The target is a ParB/Sulfiredoxin domain-containing protein from Brevibacillus.

Target sequence: MAQWTTKINPSAMDFAFRLSKYDCYRKRTGKCSLLLTEKEYATEIQKEKQSKKSYGDGSVRKCVDLKNSLLEHGNQSDIRITSNSCNHWAITDGQHRLCIYKTLNISNIEVIESQGSDYICRVCYFKKKSFKFRIKSYLGLEREFVR

Starting binder sequence: MTVREHILAGARRALQEPETQPKGVGLSPGELAAFLMYVALMIERAGDLSNEEQDDILDDFLDRMEAAIEEGTQEEIVAEARRALQ

Co-folded model of the target and the binder:
């Protein structure tokens, strides 16, 4: 199976993400934790400490901690992508890291690209099949989305 | 952004950038905008809702609209929306 290392600018590409309220603070709350002010962030941290729920990967701190690790140490495992015929990149591994790089407009990211697919991505497929999916995707509310 | 804020942004986009509207949904840009504004209004009237509760309301309205589109009665929901927004 053909694969190769390449450098990409995530902001210039469209990726098919799979992020839900259980693994993404933005999907849970409507606001990306990376875009909170320091005051807003501190407030959200206190609210989560006082909550009876554990938010896991949907915690306000998850992406901020990962961003800090990426900026300090770089990637510690491969990011893996492949193209689809719809020109939306599938993410085999590294979707949170790609989301961070895209959100922060960080370029020259080393990834492993594998041979592309002749199929359309799941987002394109479901947009053809489901009214609810199509509307919620338009509103930015679907777990599977292109960004 | 909350679910309500996403809905309102979508309604504005449907009016301002109608070419970006999802194709084949059975609603014109104006009908989609009216429907979305109505959902946002109902969320607002329900009080202090969590994002999850707002999403539940949106899902209920989308299920209603989808059923209406299948039956060819979507104009009734759009009329309901427009009356509520007066």
């Amino acid at each position: 199976m053909a694969q190769w290392t390449t450098k990409i600018n995530p902001s210039a590409m469209d990726f098919a993400f799979r992020l839900s309220k259980y693994d993404c603070y933005r999907k849970r709350t409507g606001k990306c934790s990376l875009l909170l002010t320091e005051k807003e962030y501190a407030t959200e941290i206190q609210k989560e400490k006082q909550s009876k729920k554990s938010y896991g990967d949907g915690s306000v701190r998850k992406c901020v901690d990962l961003k800090n690790s990426l900026l300090e140490h770089g990637n510690q495992s491969d990011i893996r992508i492949t193209s689809n015929s719809c020109n939306h990149w599938a993410i085999t591994d590294g979707q949170h890291r790609l989301c961070i790089y895209k959100t922060l407009n960080i370029s020259n990211i080393e990834v492993i690209e594998s041979q592309g697919s002749d199929y359309i991505c799941r987002v394109c497929y479901f947009k053809k099949k489901s009214f609810k999916f199509r509307i919620k995707s338009y509103l930015g509310l679907e777990r599977e989305f292109v960004r | 952004m909350t679910v309500r804020e996403h809905i309102l942004a979508g309604a504005r986009r449907a009016l301002q950038e109608p070419e970006t509207q999802p194709k084949g949904v059975g609603l014109s840009p104006g009908e989609l905008a009216a429907f979305l504004m109505y959902v946002a209004l109902m969320i607002e009237r329900a009080g202090d809702l969590s994002n999850e509760e707002q999403d539940d309301i949106l899902d209920d309205f989308l299920d209603r609209m989808e059923a209406a589109i299948e039956e060819g009665t979507q104009e009734e929901i759009v009329a309901e929306a427009r009356r509520a927004l007066q």

Every structure here, and every gain, loss or tie in binding, is computed rather than measured.

Round 1 applies Q21E + G24D + D55E to the binder. Loop residue Gln21 grazes target Tyr138, the backbone of Gly24 hydrogen-bonds to target Arg134, and Asp55 in helix 3 forms a salt bridge with target Lys136. Predicted binding, given these mutations, stays about level. All these contacts survive, and the longer Glu55 also lies against Lys136, but binder Val25 and Leu58 lose some packing. Gains and losses may cancel, and the starting design remains the incumbent.

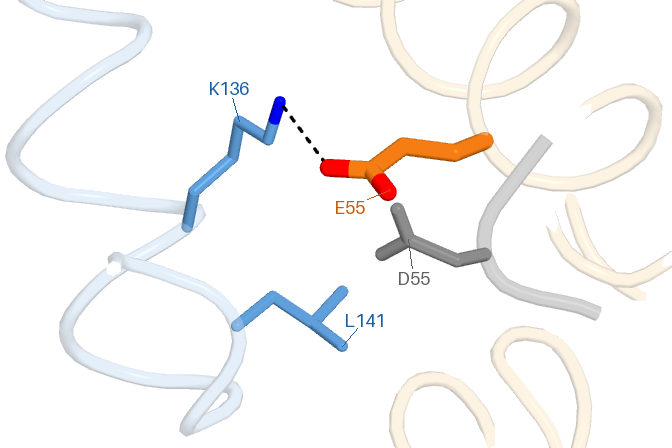
D55E near target Lys136 and Leu141, with the old side chain gray, the new one orange and target residues blue. Throughout, dashed lines are the polar contacts of just the one model drawn; some don't hold up in repeat predictions, and the text doesn't count them.

Round 2 tries H6D + N51F. His6 in helix 1 hydrogen-bonds to the backbone of target Leu139 and rests on target Leu141, while Asn51 has no lasting contact. The pair is predicted to leave complex formation about unaffected. Asp6 keeps the Leu141 contact without the hydrogen bond, and Phe51 only brushes target Lys27, Arg28 and Leu141. The histidine's bond may be worth little, and the incumbent stays.

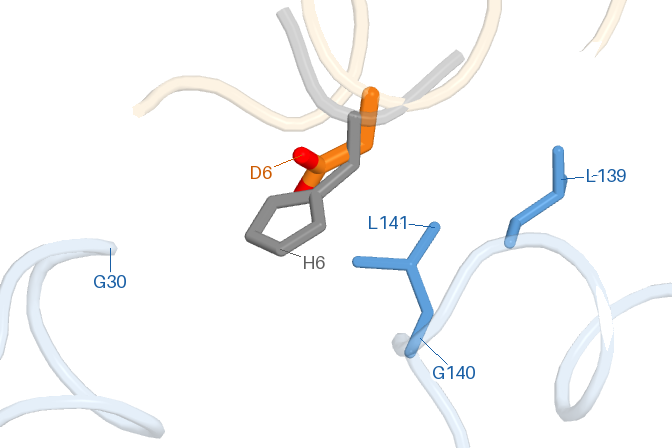
H6D with target Gly30, Leu139, Gly140 and Leu141.

Round 3 brings A14L + K23P. Ala14 in helix 1 meets target Tyr138 through a backbone hydrogen bond, and Lys23 in the loop skims target Arg134. After these mutations, the binder is predicted to bind tighter. Leu14 now lies against Tyr138, and binder Thr20 gains packing and a hydrogen bond there. Leucine offers the ring more nonpolar surface, while proline may stiffen the loop and removes a positive charge near Arg134. Either could be responsible, and both enter the new incumbent.

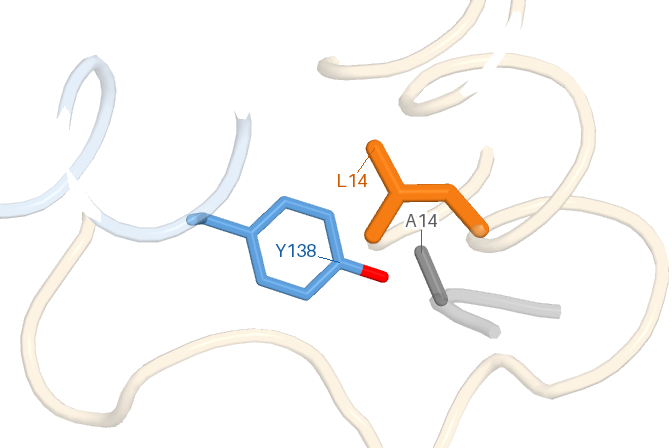
A14L beside target Tyr138.

Round 4 tests G10N + D63E. Gly10 in helix 1 lightly touches target Tyr138 and Leu139, and Asp63 in helix 3 pairs with target Lys132. Computed binding drops with this pair. Asn10 presses against both of those neighbors, and Glu63 keeps the salt bridge, so no lost contact explains the result. Perhaps a polar side chain fits poorly where glycine lets the helix approach closely. Neither mutation is kept.

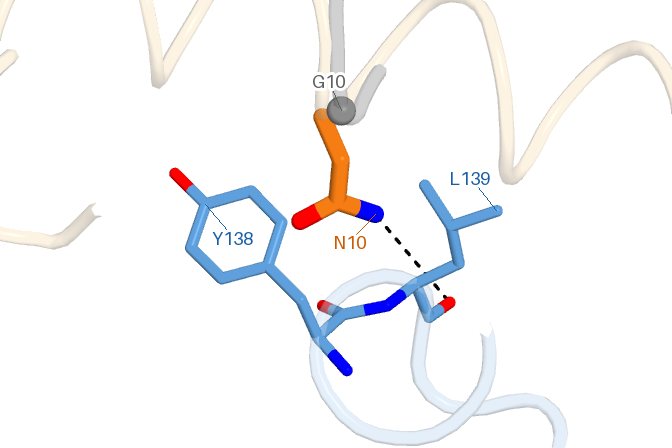
G10N with target Tyr138 and Leu139.

Round 5 combines G24D + D55E + A67E. Gly24 bonds through its backbone to target Arg134, Asp55 pairs with target Lys136, and Ala67 sits away from the interface. The set is expected to favor complex formation and becomes the incumbent. Glu55 adds packing to its salt bridge, Asp24 keeps the backbone bond, and Glu67 makes no stable contact. Binder Gly10 and Pro23 engage target Tyr138, although Thr20 loses its hydrogen bond there. Extra negative charge plausibly suits this basic surface. Still, G24D and D55E were part of a tie in round 1, so the gain may depend on Glu67 or on the mutations from round 3.

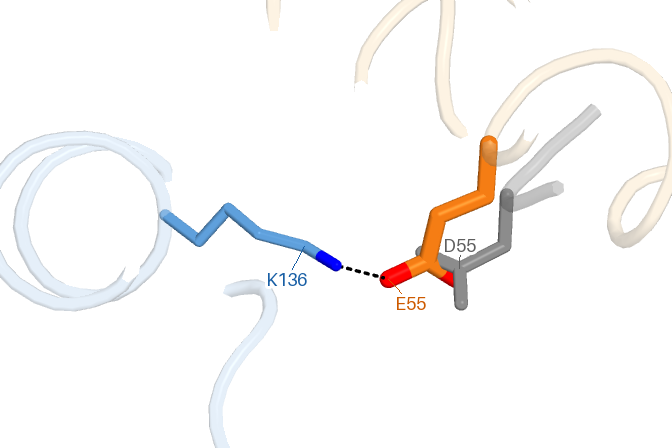
D55E beside target Lys136.

Round 6 makes P23S + L62N. Pro23 rests against target Arg134 and Tyr138, and Leu62 in helix 3 nestles among target Phe131, Lys132, Ile135 and Lys136. With these changes, the binder is expected to bind more loosely. Ser23 retains only a faint touch on Arg134, and Asn62 no longer reaches Lys136. Both replace nonpolar surface with polar groups, which probably suits these sites less well. The incumbent stands.

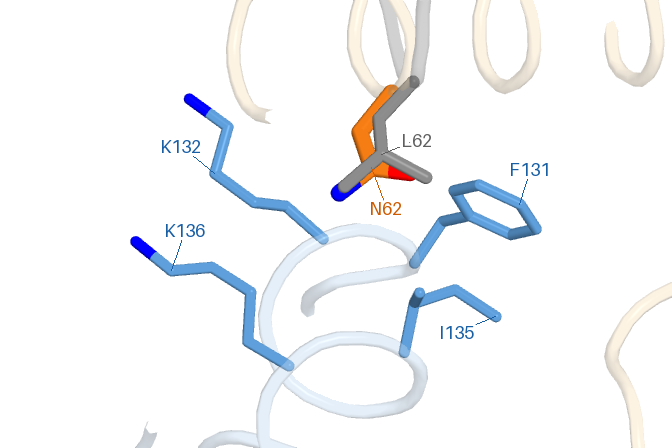
L62N among target Phe131, Lys132, Ile135 and Lys136.

Round 7 introduces L14F + V25I + L62F. Leu14 leans on target Tyr138, loop residue Val25 on target Phe131, Arg134 and Ile135, and Leu62 on the patch from round 6. Predicted binding falls sharply, and the set is discarded. Phe14 moves over to target Leu139, Phe62 also reaches Leu139, and Ile25 keeps valine's partners. Meanwhile binder Gly10, Arg13 and Thr20 lose contacts with Tyr138. The added bulk seems to displace the binder, a reminder that touching more residues need not mean fitting better.

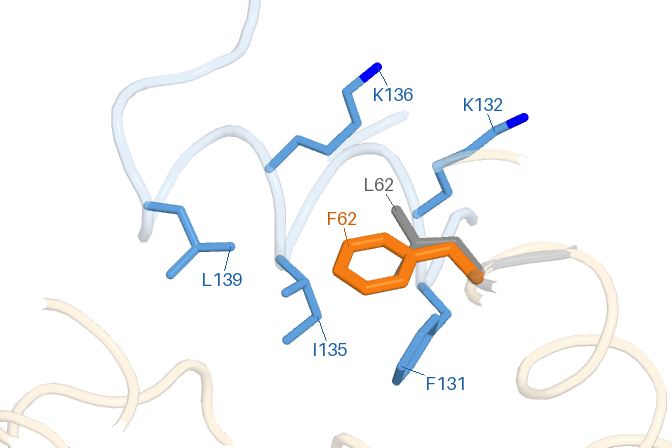
L62F with target Phe131, Lys132, Ile135, Lys136 and Leu139, the old binder overlaid on the new pose.

Round 8 applies H6R + Q21E. His6 contacts target Leu141 and the backbone of target Leu139, while Gln21 grazes target Tyr138. These mutations are predicted to favor complex formation, and both join the incumbent. Arg6 keeps the Leu141 contact and hydrogen-bonds to the backbone of target Lys27, while Glu21 remains peripheral. Arginine's long reach to a different stretch of the target is a plausible cause, but the added charge of Glu21 may also contribute.

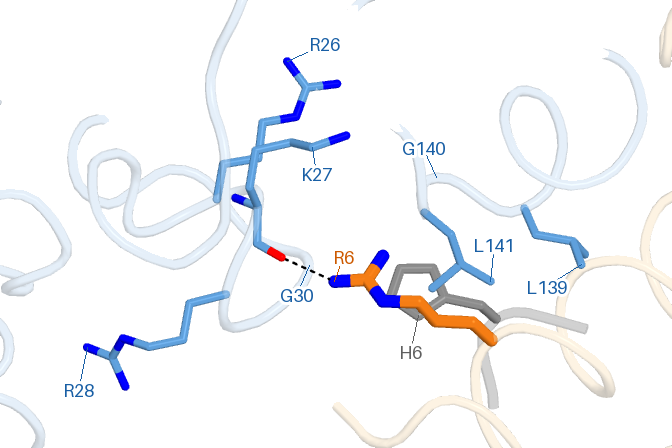
H6R with target Arg26, Lys27, Arg28, Gly30, Leu139, Gly140 and Leu141.

Round 9 tries I7Y + D24Y. Ile7 in helix 1 just reaches target Leu139, and the Asp24 backbone bonds to target Arg134. After the substitutions, the binder is predicted to bind much more loosely. Tyr7 settles against Leu139, and Tyr24 trades the backbone bond for contact with target Phe131. Binder Gly10 and Thr20 lose their hold on target Tyr138. The large rings may push helix 1 and the loop out of place, and a negative charge is lost too. The incumbent is unchanged.

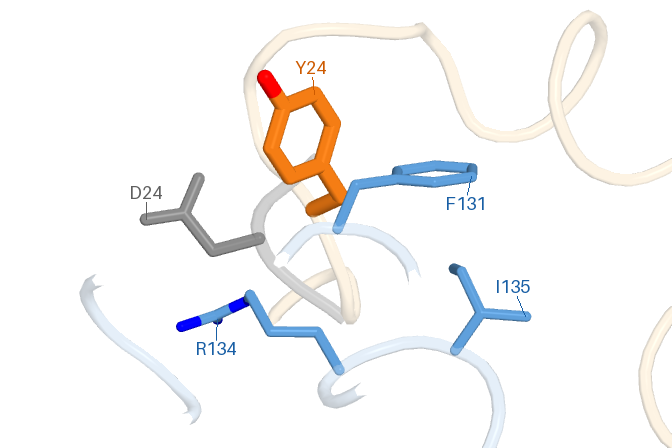
D24Y with target Phe131, Arg134 and Ile135.

Round 10 tests L14M + V25I. Leu14 lies on target Tyr138, and Val25 spans target Phe131, Arg134 and Ile135. Modelled binding, given this pair, drops. Met14 still meets Tyr138, but Ile25 retains only Phe131. Binder Thr20 and Pro23 leave Tyr138, and Asp24 loses its bond to Arg134. The loop appears sensitive to even these conservative changes, and neither is carried forward.

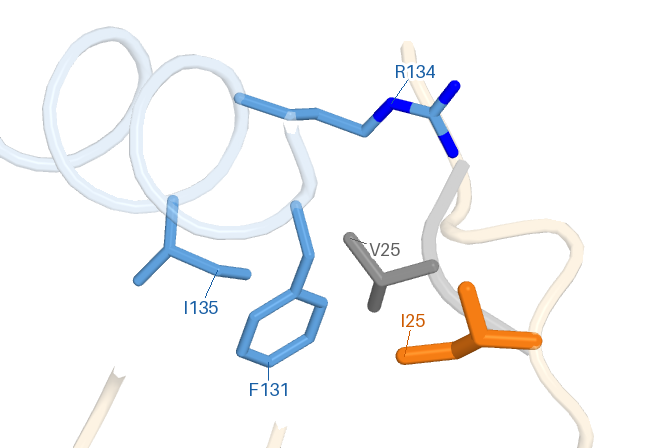
V25I with target Phe131, Arg134 and Ile135.

Round 11 makes R6K + V25I + E55D. Arg6 bonds to the backbone of target Lys27, Val25 covers target Phe131, Arg134 and Ile135, and Glu55 both pairs with and lies along target Lys136. The combination is expected to disfavor complex formation and is set aside. Ile25 holds valine's contacts this time, but Lys6 lacks the hydrogen bond and Asp55 keeps only the salt bridge. Charges are unchanged, which suggests that length and shape matter in their own right.

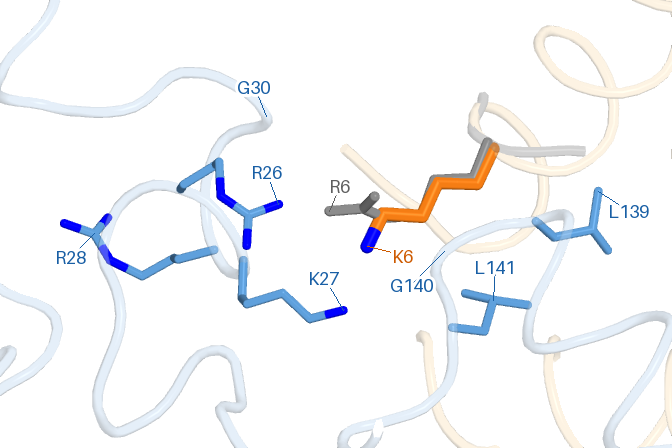
R6K with target Arg26, Lys27, Arg28, Gly30, Leu139, Gly140 and Leu141.

Round 12 brings I7W + I69Q. Ile7 brushes target Leu139, and Ile69 in helix 3 rests on target Phe131. With this pair, the binder is expected to bind far more weakly. Trp7 lies against Leu139, Gln69 hardly reaches Phe131, and binder Thr20 again leaves target Tyr138. As in round 9, a ring at position 7 may be too bulky, and glutamine is probably a poor partner for phenylalanine. The incumbent stays.

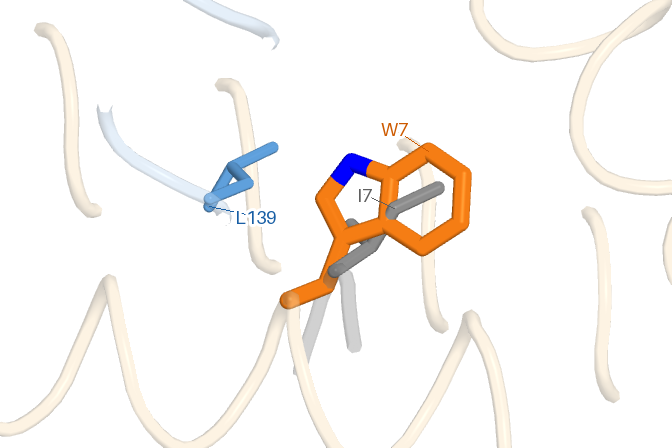
I7W beside target Leu139.

Round 13 applies L62R + I69L. Leu62 sits among target Phe131, Lys132, Ile135 and Lys136, with Ile69 also on Phe131. Predicted binding drops steeply, so both are rejected. Arg62 keeps those neighbors and hydrogen-bonds to the Lys132 backbone, but brings a positive charge close to Lys136. Repulsion probably outweighs the new bond. Leu69 still contacts Phe131, though its different shape may carry a cost too.

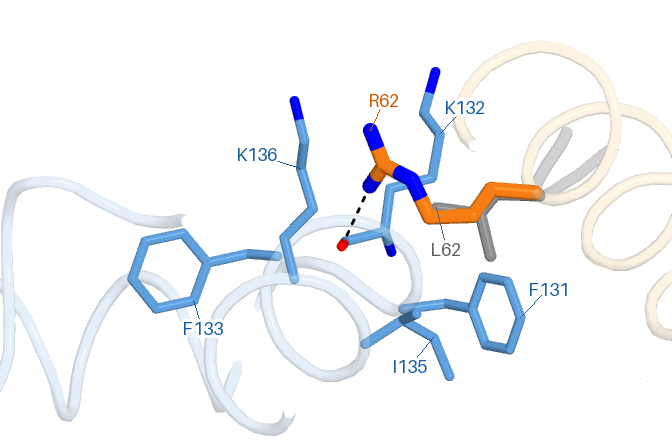
L62R with target Phe131, Lys132, Phe133, Ile135 and Lys136.

Round 14 tries P23V + L36I. Pro23 lies against target Tyr138, and Leu36 in helix 2 against target Leu139. The pair is predicted to disfavor complex formation strongly and is dropped. Val23 leaves Tyr138 and only skims target Arg134 and Ile135, while Ile36 scarcely meets Leu139. Binder Gly10 also loses its bond to Tyr138. Both replacements are nonpolar, so the likely problem is shape, since they branch next to the backbone.

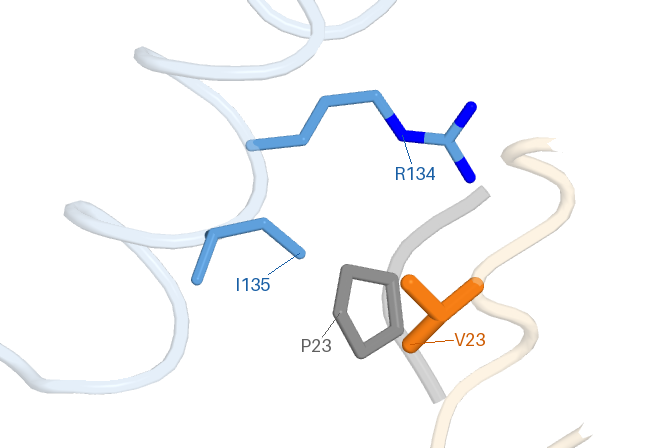
P23V with target Arg134 and Ile135, the old binder overlaid on the new pose.

Round 15 tests R13W + P23Y. Arg13 in helix 1 hydrogen-bonds to the backbone of target Tyr138, which Pro23 also contacts. After these mutations, the binder is predicted to bind more loosely. Trp13 loses the bond and only grazes Tyr138. Tyr23 reaches Tyr138 and target Ile135, but binder Asp24 lets go of target Arg134 and Val25 of Ile135. Aromatic surface apparently cannot replace the arginine's bond and the loop's original shape. The incumbent holds.

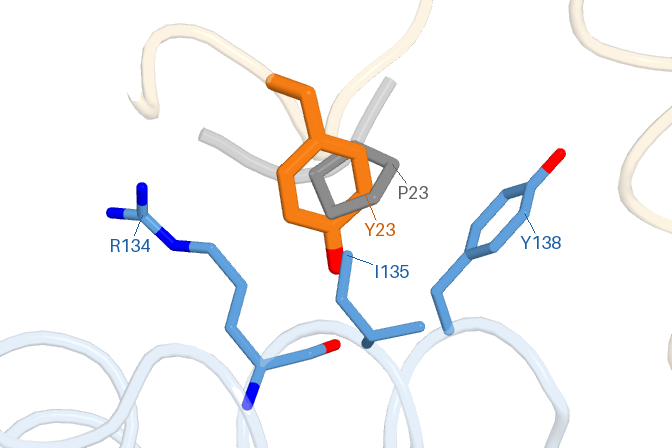
P23Y with target Arg134, Ile135 and Tyr138.

Round 16 makes P23K + E55D, restoring starting residues. Pro23 rests on target Tyr138, and Glu55 lies along target Lys136 in a salt bridge. Computed binding falls sharply, and neither is kept. Lys23 gains a backbone bond to target Arg134 but leaves Tyr138, binder Thr20 and Val25 lose packing, and Asp55 retains only the bridge. Every replacement of Pro23 has accompanied a predicted loss, which suggests that proline organizes the loop, although it was never changed alone.

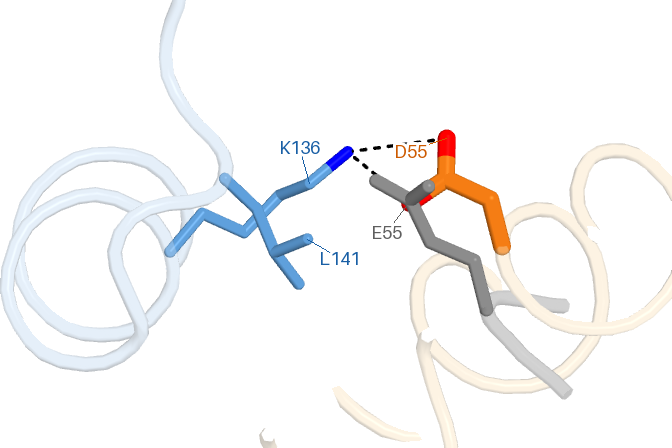
E55D with target Lys136 and Leu141.

The best design overall is the incumbent from round 8, carrying H6R + A14L + Q21E + K23P + G24D + D55E + A67E. It is predicted to bind far better than the starting design, with a confidently modelled interface.

Final binder sequence: MTVRERILAGARRLLQEPETEPPDVGLSPGELAAFLMYVALMIERAGDLSNEEQEDILDDFLDRMEEAIEEGTQEEIVAEARRALQ

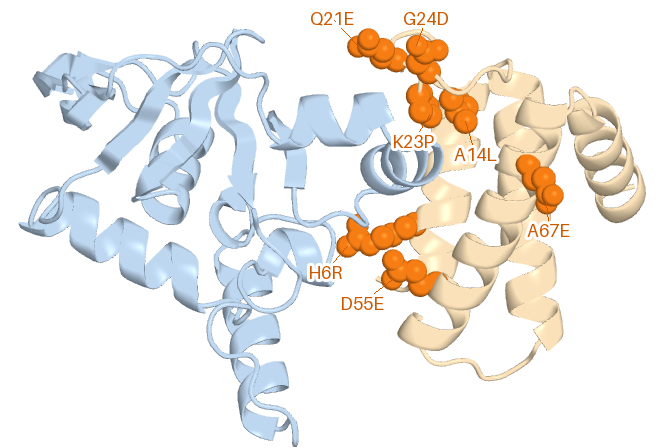
The whole final complex, with the target pale blue, the binder pale orange and side chains that differ from the start as orange spheres.

The predictions favor a binder that fits closely around the target's helical stretch from Phe131 to Leu139. Target Tyr138 is best served by binder Gly10 and Arg13 for hydrogen bonds, with Leu14, Thr20 and Pro23 for packing. Target Phe131, Ile135 and Leu139 call for moderately sized nonpolar side chains, supplied by binder Val25, Leu36, Leu62, Met65 and Ile69. Target Lys132 and Lys136 suit acidic partners, namely binder Asp63, Asp59 and the long Glu55. The backbone of binder Asp24 holds target Arg134, and at the edge binder Arg6 links target Leu141 with the Lys27 backbone.

The predictions argue against aromatic bulk at binder positions 7, 13, 14, 23, 24 and 62, polar or positive residues at 62, and giving up Gly10 or Pro23. Even similar side chains at 25, 36 and 69 appear only in designs predicted to bind less well. Because mutations always came in groups, these preferences are inferences, firmest where several rounds agree.